Interviewer: The target is a SinR family protein from the Patescibacteria group: MKTYLISYDLIKPETSPEYTRLINLIKTAKFWAKPLESVWLIKSPLGSMEILNQLRTAMDSNDKILVIEITNNWASLNLPQQVTEWMKQGL

The starting antibody Fv, with heavy (HC) and light (LC) chains each numbered sequentially, is: VH: QVQLVQSGAEVKKPGASVKVSCKASGYTFSVGTSVWVRQAPGQGLEWMGDLRHYDDKTFYSENFKGRVTMTRDTSTSTVYMELSSLRSEDTAVYYCARFKLLSSTILHWGQGTLVTVSS VL: DIQMTQSPSSLSASVGDRVTITCQASQDISKELSWYQQKPGKAPKLLIYYADSLEDGVPSRFSGSGSGQDYTLTISSLQPEDFATYYCLQYYTYPRTFGQGTKLEIK

Designer: All structures and outcomes here are computed predictions, untested by experiment.

Interviewer: HC V31 rests on target N53, Q54 and T57, HC Y54 on target M49, E50 and N53, and LC Y49 on target K30. Is HC V31I + HC Y54H + LC Y49N predicted to bind more strongly?

Designer: No, far more weakly, with no reliable pose. Shrinking both tyrosines may cost packing.

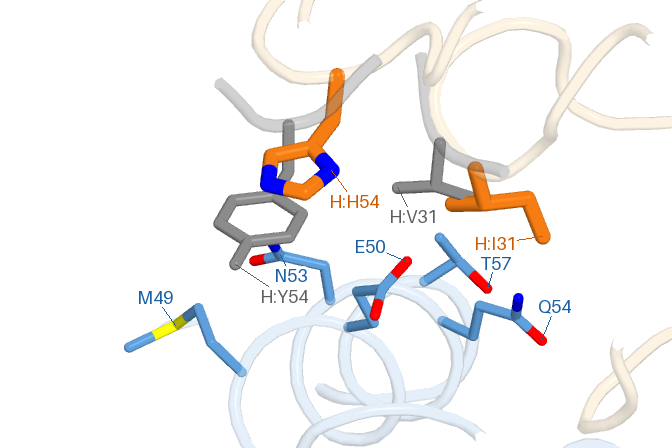
HC V31I and Y54H near target E50, N53 and Q54, with old side chains gray, new ones orange and target residues blue. These views use one predicted model apiece and draw its polar contacts as dashes; the discussion ignores those that don't recur across predictions.

Interviewer: HC T33 hydrogen-bonds to target E50, HC R52 lies against it, and LC S53 hydrogen-bonds to target K30. Tell me if HC T33Q + HC R52L + LC S53A compromises binding.

Designer: Yes, severely, in the prediction. Leucine and alanine remove polar partners for two charged target residues, perhaps explaining the uncertain placement.

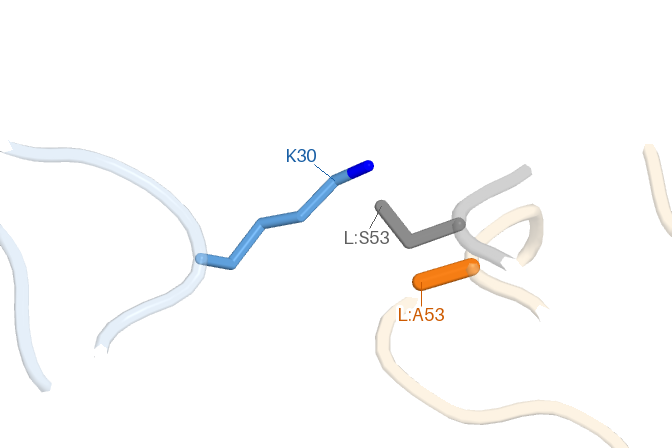
LC S53A beside target K30.

Interviewer: HC R52K + HC L101N + LC D52W replaces residues touching target E50, L25 and K30, respectively. Does binding rise?

Designer: No, predicted binding falls sharply, without a clear pose. Tryptophan cannot keep the aspartate's salt bridge, and asparagine probably suits target L25 poorly.

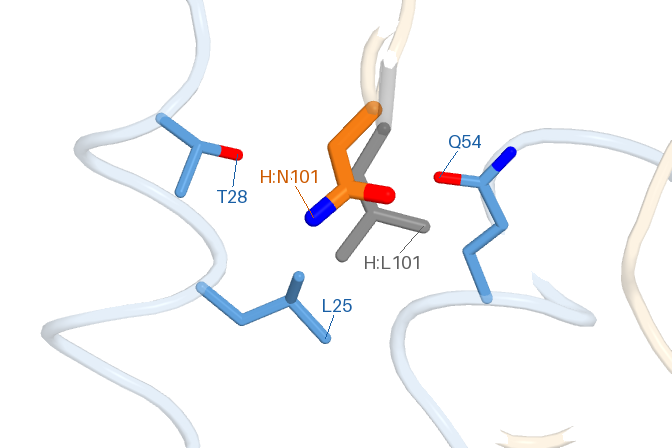
HC L101N near target L25, T28 and Q54.

Interviewer: HC T33 and LC S53 make those hydrogen bonds, while HC S103 grazes target S44, P45 and L46. Predict how HC T33P + HC S103F + LC S53R affects complex formation.

Designer: It is predicted to be strongly disfavoured. No dependable pose emerges; proline may distort HC CDR1, or phenylalanine may crowd the target.

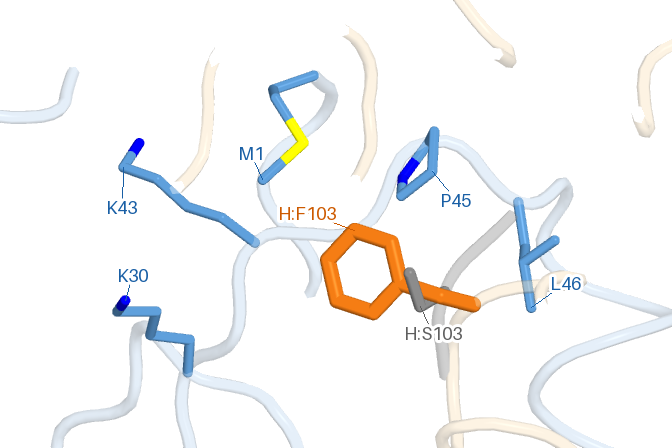
HC S103F near target P45 and L46.

Interviewer: LC E32 brushes target M1 and P45, LC Y50 lies against target M1, K30 and F31, and LC S53 bonds to target K30. Which way does LC E32D + LC Y50W + LC S53R push binding?

Designer: Upward in the prediction, so this mutant becomes the baseline. The pose shifts: LC D32 forms a salt bridge with target K30, while LC W50 and R53 lie against that lysine. LC W50 hydrogen-bonds to the target backbone at T28, and LC R53 at K27, A29 and K30. HC T33 and R52 lose target E50. Pairing the loop's charge and exposed backbone probably outweighs that loss, though no edit is isolated.

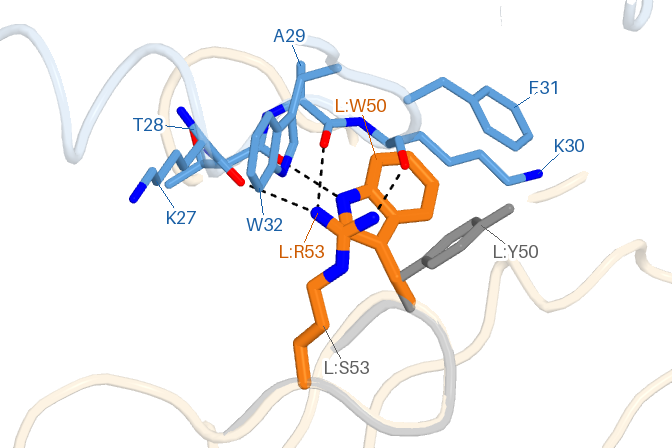
LC S53R and Y50W beside target K27 through W32, with the old binder overlaid on the new pose.

Interviewer: Now HC G32 grazes target Q54, HC Y54 rests on target M49, and LC Y49 brushes target T28. Is HC G32S + HC Y54P + LC Y49F predicted to bind more strongly?

Designer: No, much more weakly. The pose is unresolved, and those modest contacts don't explain why.

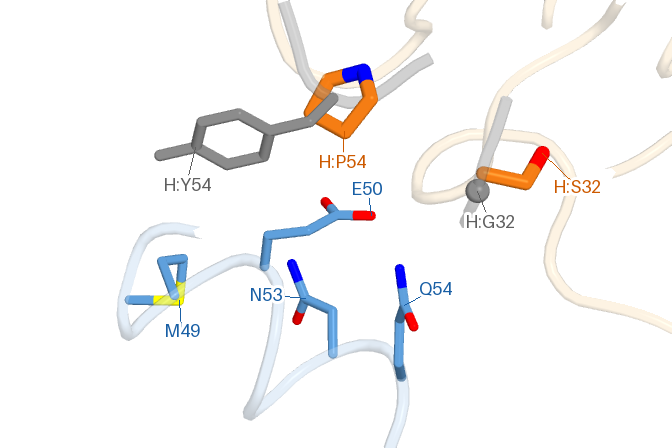
HC Y54P and G32S near target M49, E50 and Q54, overlaid on the baseline pose.

Interviewer: HC L101 and L102 both touch target L25, and their backbones hydrogen-bond to target T28 and Q54, respectively. LC Y49 skims target T28. Does HC L101F + HC L102N + LC Y49W compromise binding?

Designer: Yes, predicted binding collapses, leaving no trustworthy pose. Asparagine probably fits badly in a hydrophobic patch.

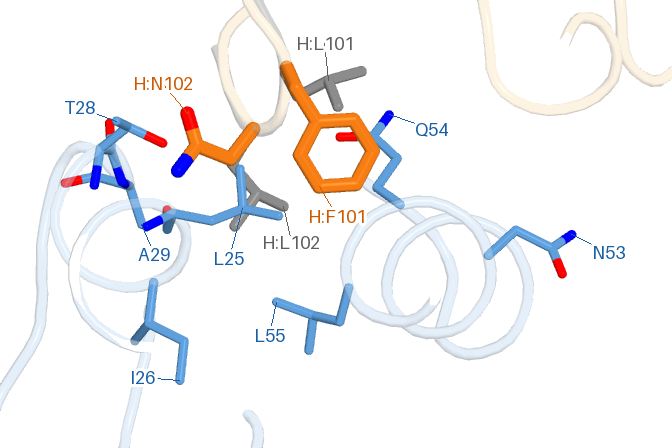
HC L102N and L101F near target L25 and Q54, overlaid on the baseline pose.

Interviewer: HC L102 also touches target I51, and LC S30 and D32 hold target K30. Determine whether binding rises after HC L102P + LC S30P + LC D32L.

Designer: No, it is predicted to fall steeply, with placement uncertain. Leucine cannot form the salt bridge, and the prolines may distort both loops.

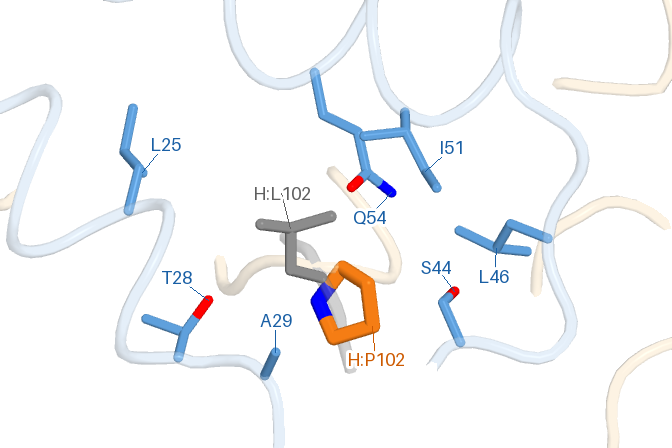
HC L102P near target L25, I51 and Q54.

Interviewer: HC G32 skims target Q54, HC K100 rests on target T28, and LC R53 grips the target loop's backbone. What does HC G32L + HC K100N + LC R53N do to complex formation?

Designer: It is predicted to be heavily disfavoured, without a settled pose. Asparagine is probably too short to replace the arginine's hydrogen bonds.

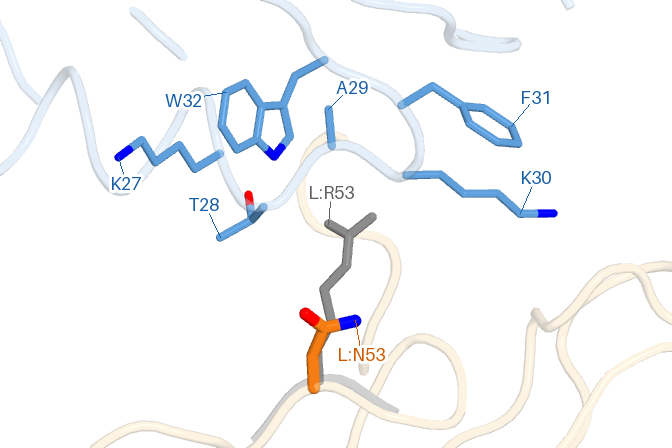
LC R53N beside target K27 through W32, overlaid on the baseline pose.

Interviewer: HC G32A + HC L101F + LC Y49A alters light contacts with target Q54 and T28, and the leucine against target L25 and Q54. Where does it push binding?

Designer: Far downward in the prediction, with no firm placement. Both mutants carrying HC L101F fare poorly, so the ring may be too bulky, but other edits accompany it.

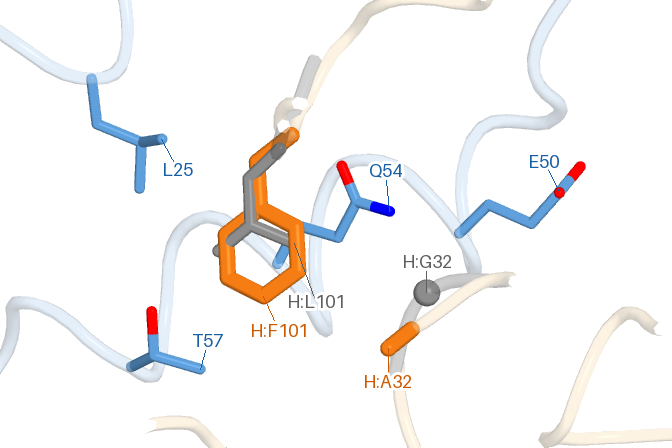
HC L101F and G32A near target L25 and Q54.

Interviewer: HC G32 meets target Q54, HC Y54 target M49, and HC L102 target L25 and I51. Is HC G32S + HC Y54S + HC L102Q predicted to bind more strongly?

Designer: No, far more weakly, and its pose is unclear. Polar glutamine is a likely mismatch for that hydrophobic pair.

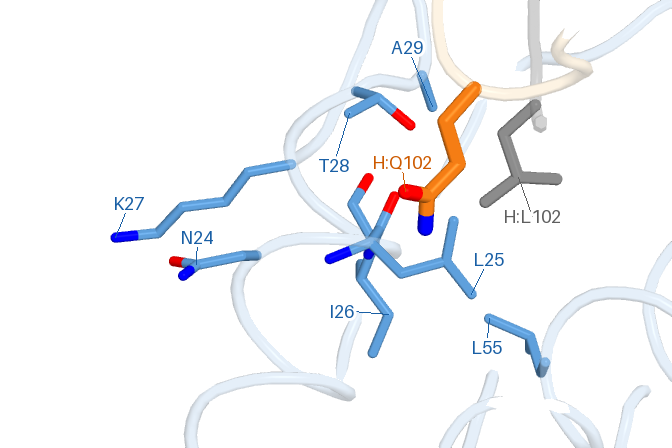
HC L102Q near target L25 and T28, overlaid on the baseline pose.

Interviewer: HC L101 touches target L25 and Q54, LC S30 hydrogen-bonds to target K30, and LC Y49 grazes target T28. Tell me if HC L101M + LC S30K + LC Y49T compromises binding.

Designer: Yes, predicted binding weakens. Methionine keeps the leucine's contacts, but LC T49 has no steady partner, and the new lysine retains only the backbone bond. Its charge may repel target K30.

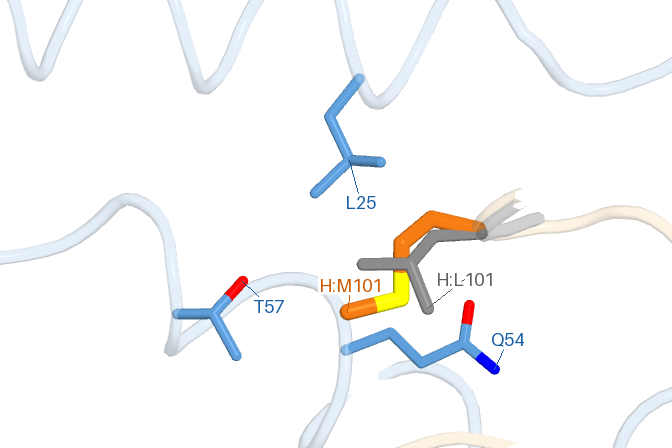
HC L101M near target L25, Q54 and T57.

Interviewer: HC L101H + HC L102M + LC Y49R replaces both leucines on target L25 and the tyrosine skimming target T28. Does binding rise?

Designer: No, it is expected to drop steeply, with no credible pose. Histidine adds polarity and methionine changes shape, possibly spoiling the hydrophobic fit.

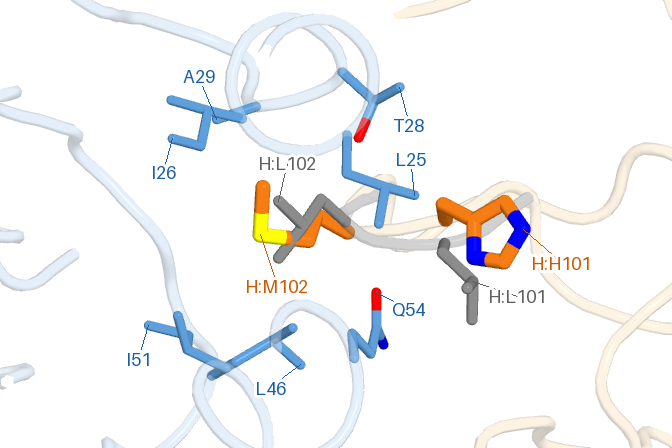
HC L102M and L101H near target L25, I51 and Q54.

Interviewer: HC L101 rests on target L25 and Q54, LC D32 pairs with target K30, and LC R53 bonds to the target backbone. Predict the effect of HC L101V + LC D32S + LC R53Y on complex formation.

Designer: It is predicted to be greatly disfavoured. Removing the salt bridge and the arginine together probably explains the undefined pose.

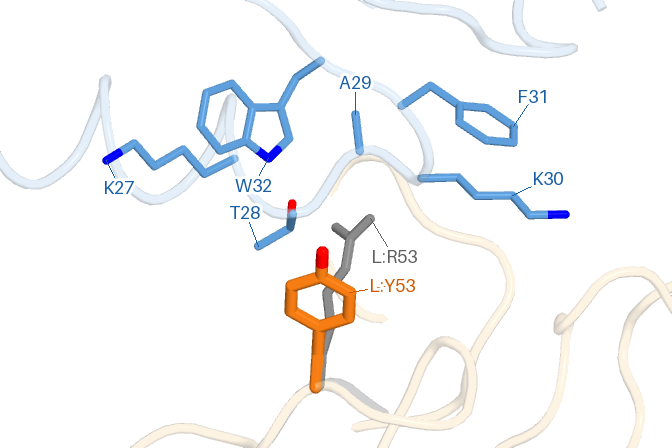
LC R53Y beside target K27 through W32, overlaid on the baseline pose.

Interviewer: HC T28 brushes target T57, HC G32 target Q54, and HC L101 lies against target L25 and Q54. Which way does HC T28S + HC G32K + HC L101I push binding?

Designer: Sharply downward in the prediction, without a reliable pose. A long, charged lysine may be hard to accommodate in glycine's place.

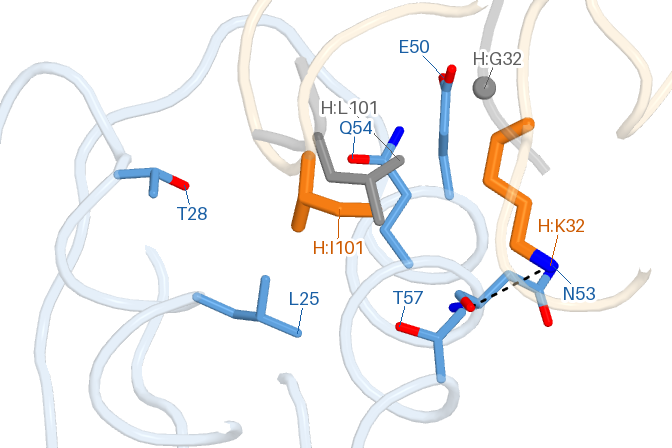
HC L101I and G32K near target L25, Q54 and T57.

Interviewer: HC G32 and L101 both meet target Q54, and LC D32 pairs with target K30. Is HC G32L + HC L101V + LC D32E predicted to bind more strongly?

Designer: No, more weakly, though it keeps a pose. Glutamate preserves the salt bridge, and HC L32 settles against target Q54. However, HC V101 loses target Q54 and HC L102 trades target L25 for I26, suggesting a poorer fit.

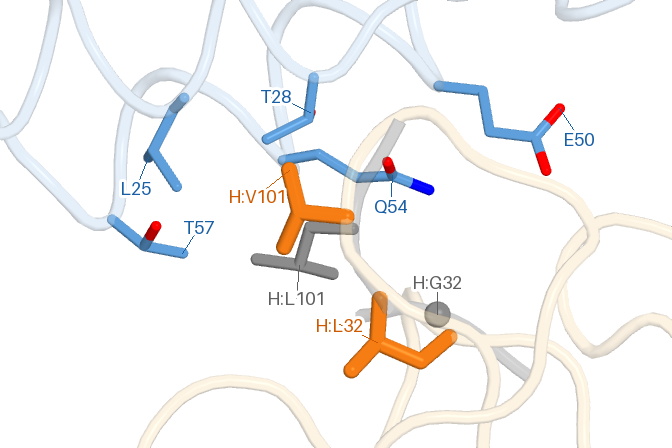
HC L101V and G32L near target L25 and Q54.

Interviewer: HC Y27 has no steady contact, HC Y54 rests on target M49, and LC S30 hydrogen-bonds to target K30. Does HC Y27V + HC Y54P + LC S30L compromise binding?

Designer: It doesn't; predicted binding strengthens, making this the baseline. HC V27 still lacks a steady partner, LC L30 keeps the backbone bond, and HC L101 loses target L25. HC P54 lies against target E50, which gains a salt bridge from HC R52, while LC Y49 settles onto target T28. That bridge may explain the gain, but HC Y54P also appears in a much poorer mutant, so context seems to matter.

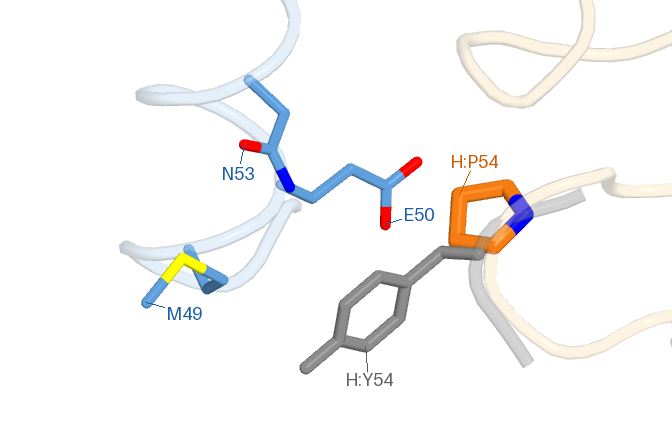
HC Y54P near target M49, E50 and N53.

Interviewer: Which design is best overall?

Designer: That one, carrying HC Y27V + HC Y54P + LC S30L + LC E32D + LC Y50W + LC S53R. It is predicted to bind far better than the start, with a confidently modelled interface.

Its sequence is: VH: QVQLVQSGAEVKKPGASVKVSCKASGVTFSVGTSVWVRQAPGQGLEWMGDLRHPDDKTFYSENFKGRVTMTRDTSTSTVYMELSSLRSEDTAVYYCARFKLLSSTILHWGQGTLVTVSS VL: DIQMTQSPSSLSASVGDRVTITCQASQDILKDLSWYQQKPGKAPKLLIYWADRLEDGVPSRFSGSGSGQDYTLTISSLQPEDFATYYCLQYYTYPRTFGQGTKLEIK

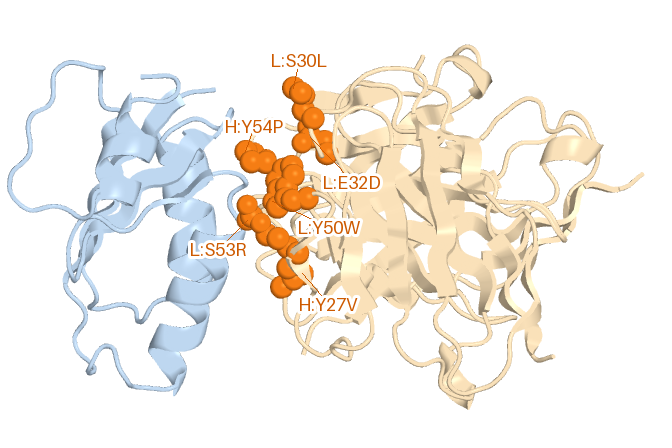
The final complex, with the target pale blue, the binder pale orange and changed side chains as orange spheres.

Interviewer: What does this target want from a binder?

Designer: The predictions favour surrounding target K30 and its loop with aspartate at LC 32 for the charge, and tryptophan at LC 50 and arginine at LC 53 for packing and backbone hydrogen bonds. On the target's helices, they favour leucine at HC 102 against L25 and I51, leucine at HC 101 and valine at HC 31 against Q54, and arginine at HC 52 paired with E50.

They argue against removing the LC acid or arginine, putting polar residues in place of the HC CDR3 leucines, enlarging HC G32 or replacing LC Y49. Since edits always come in groups, each preference remains an inference.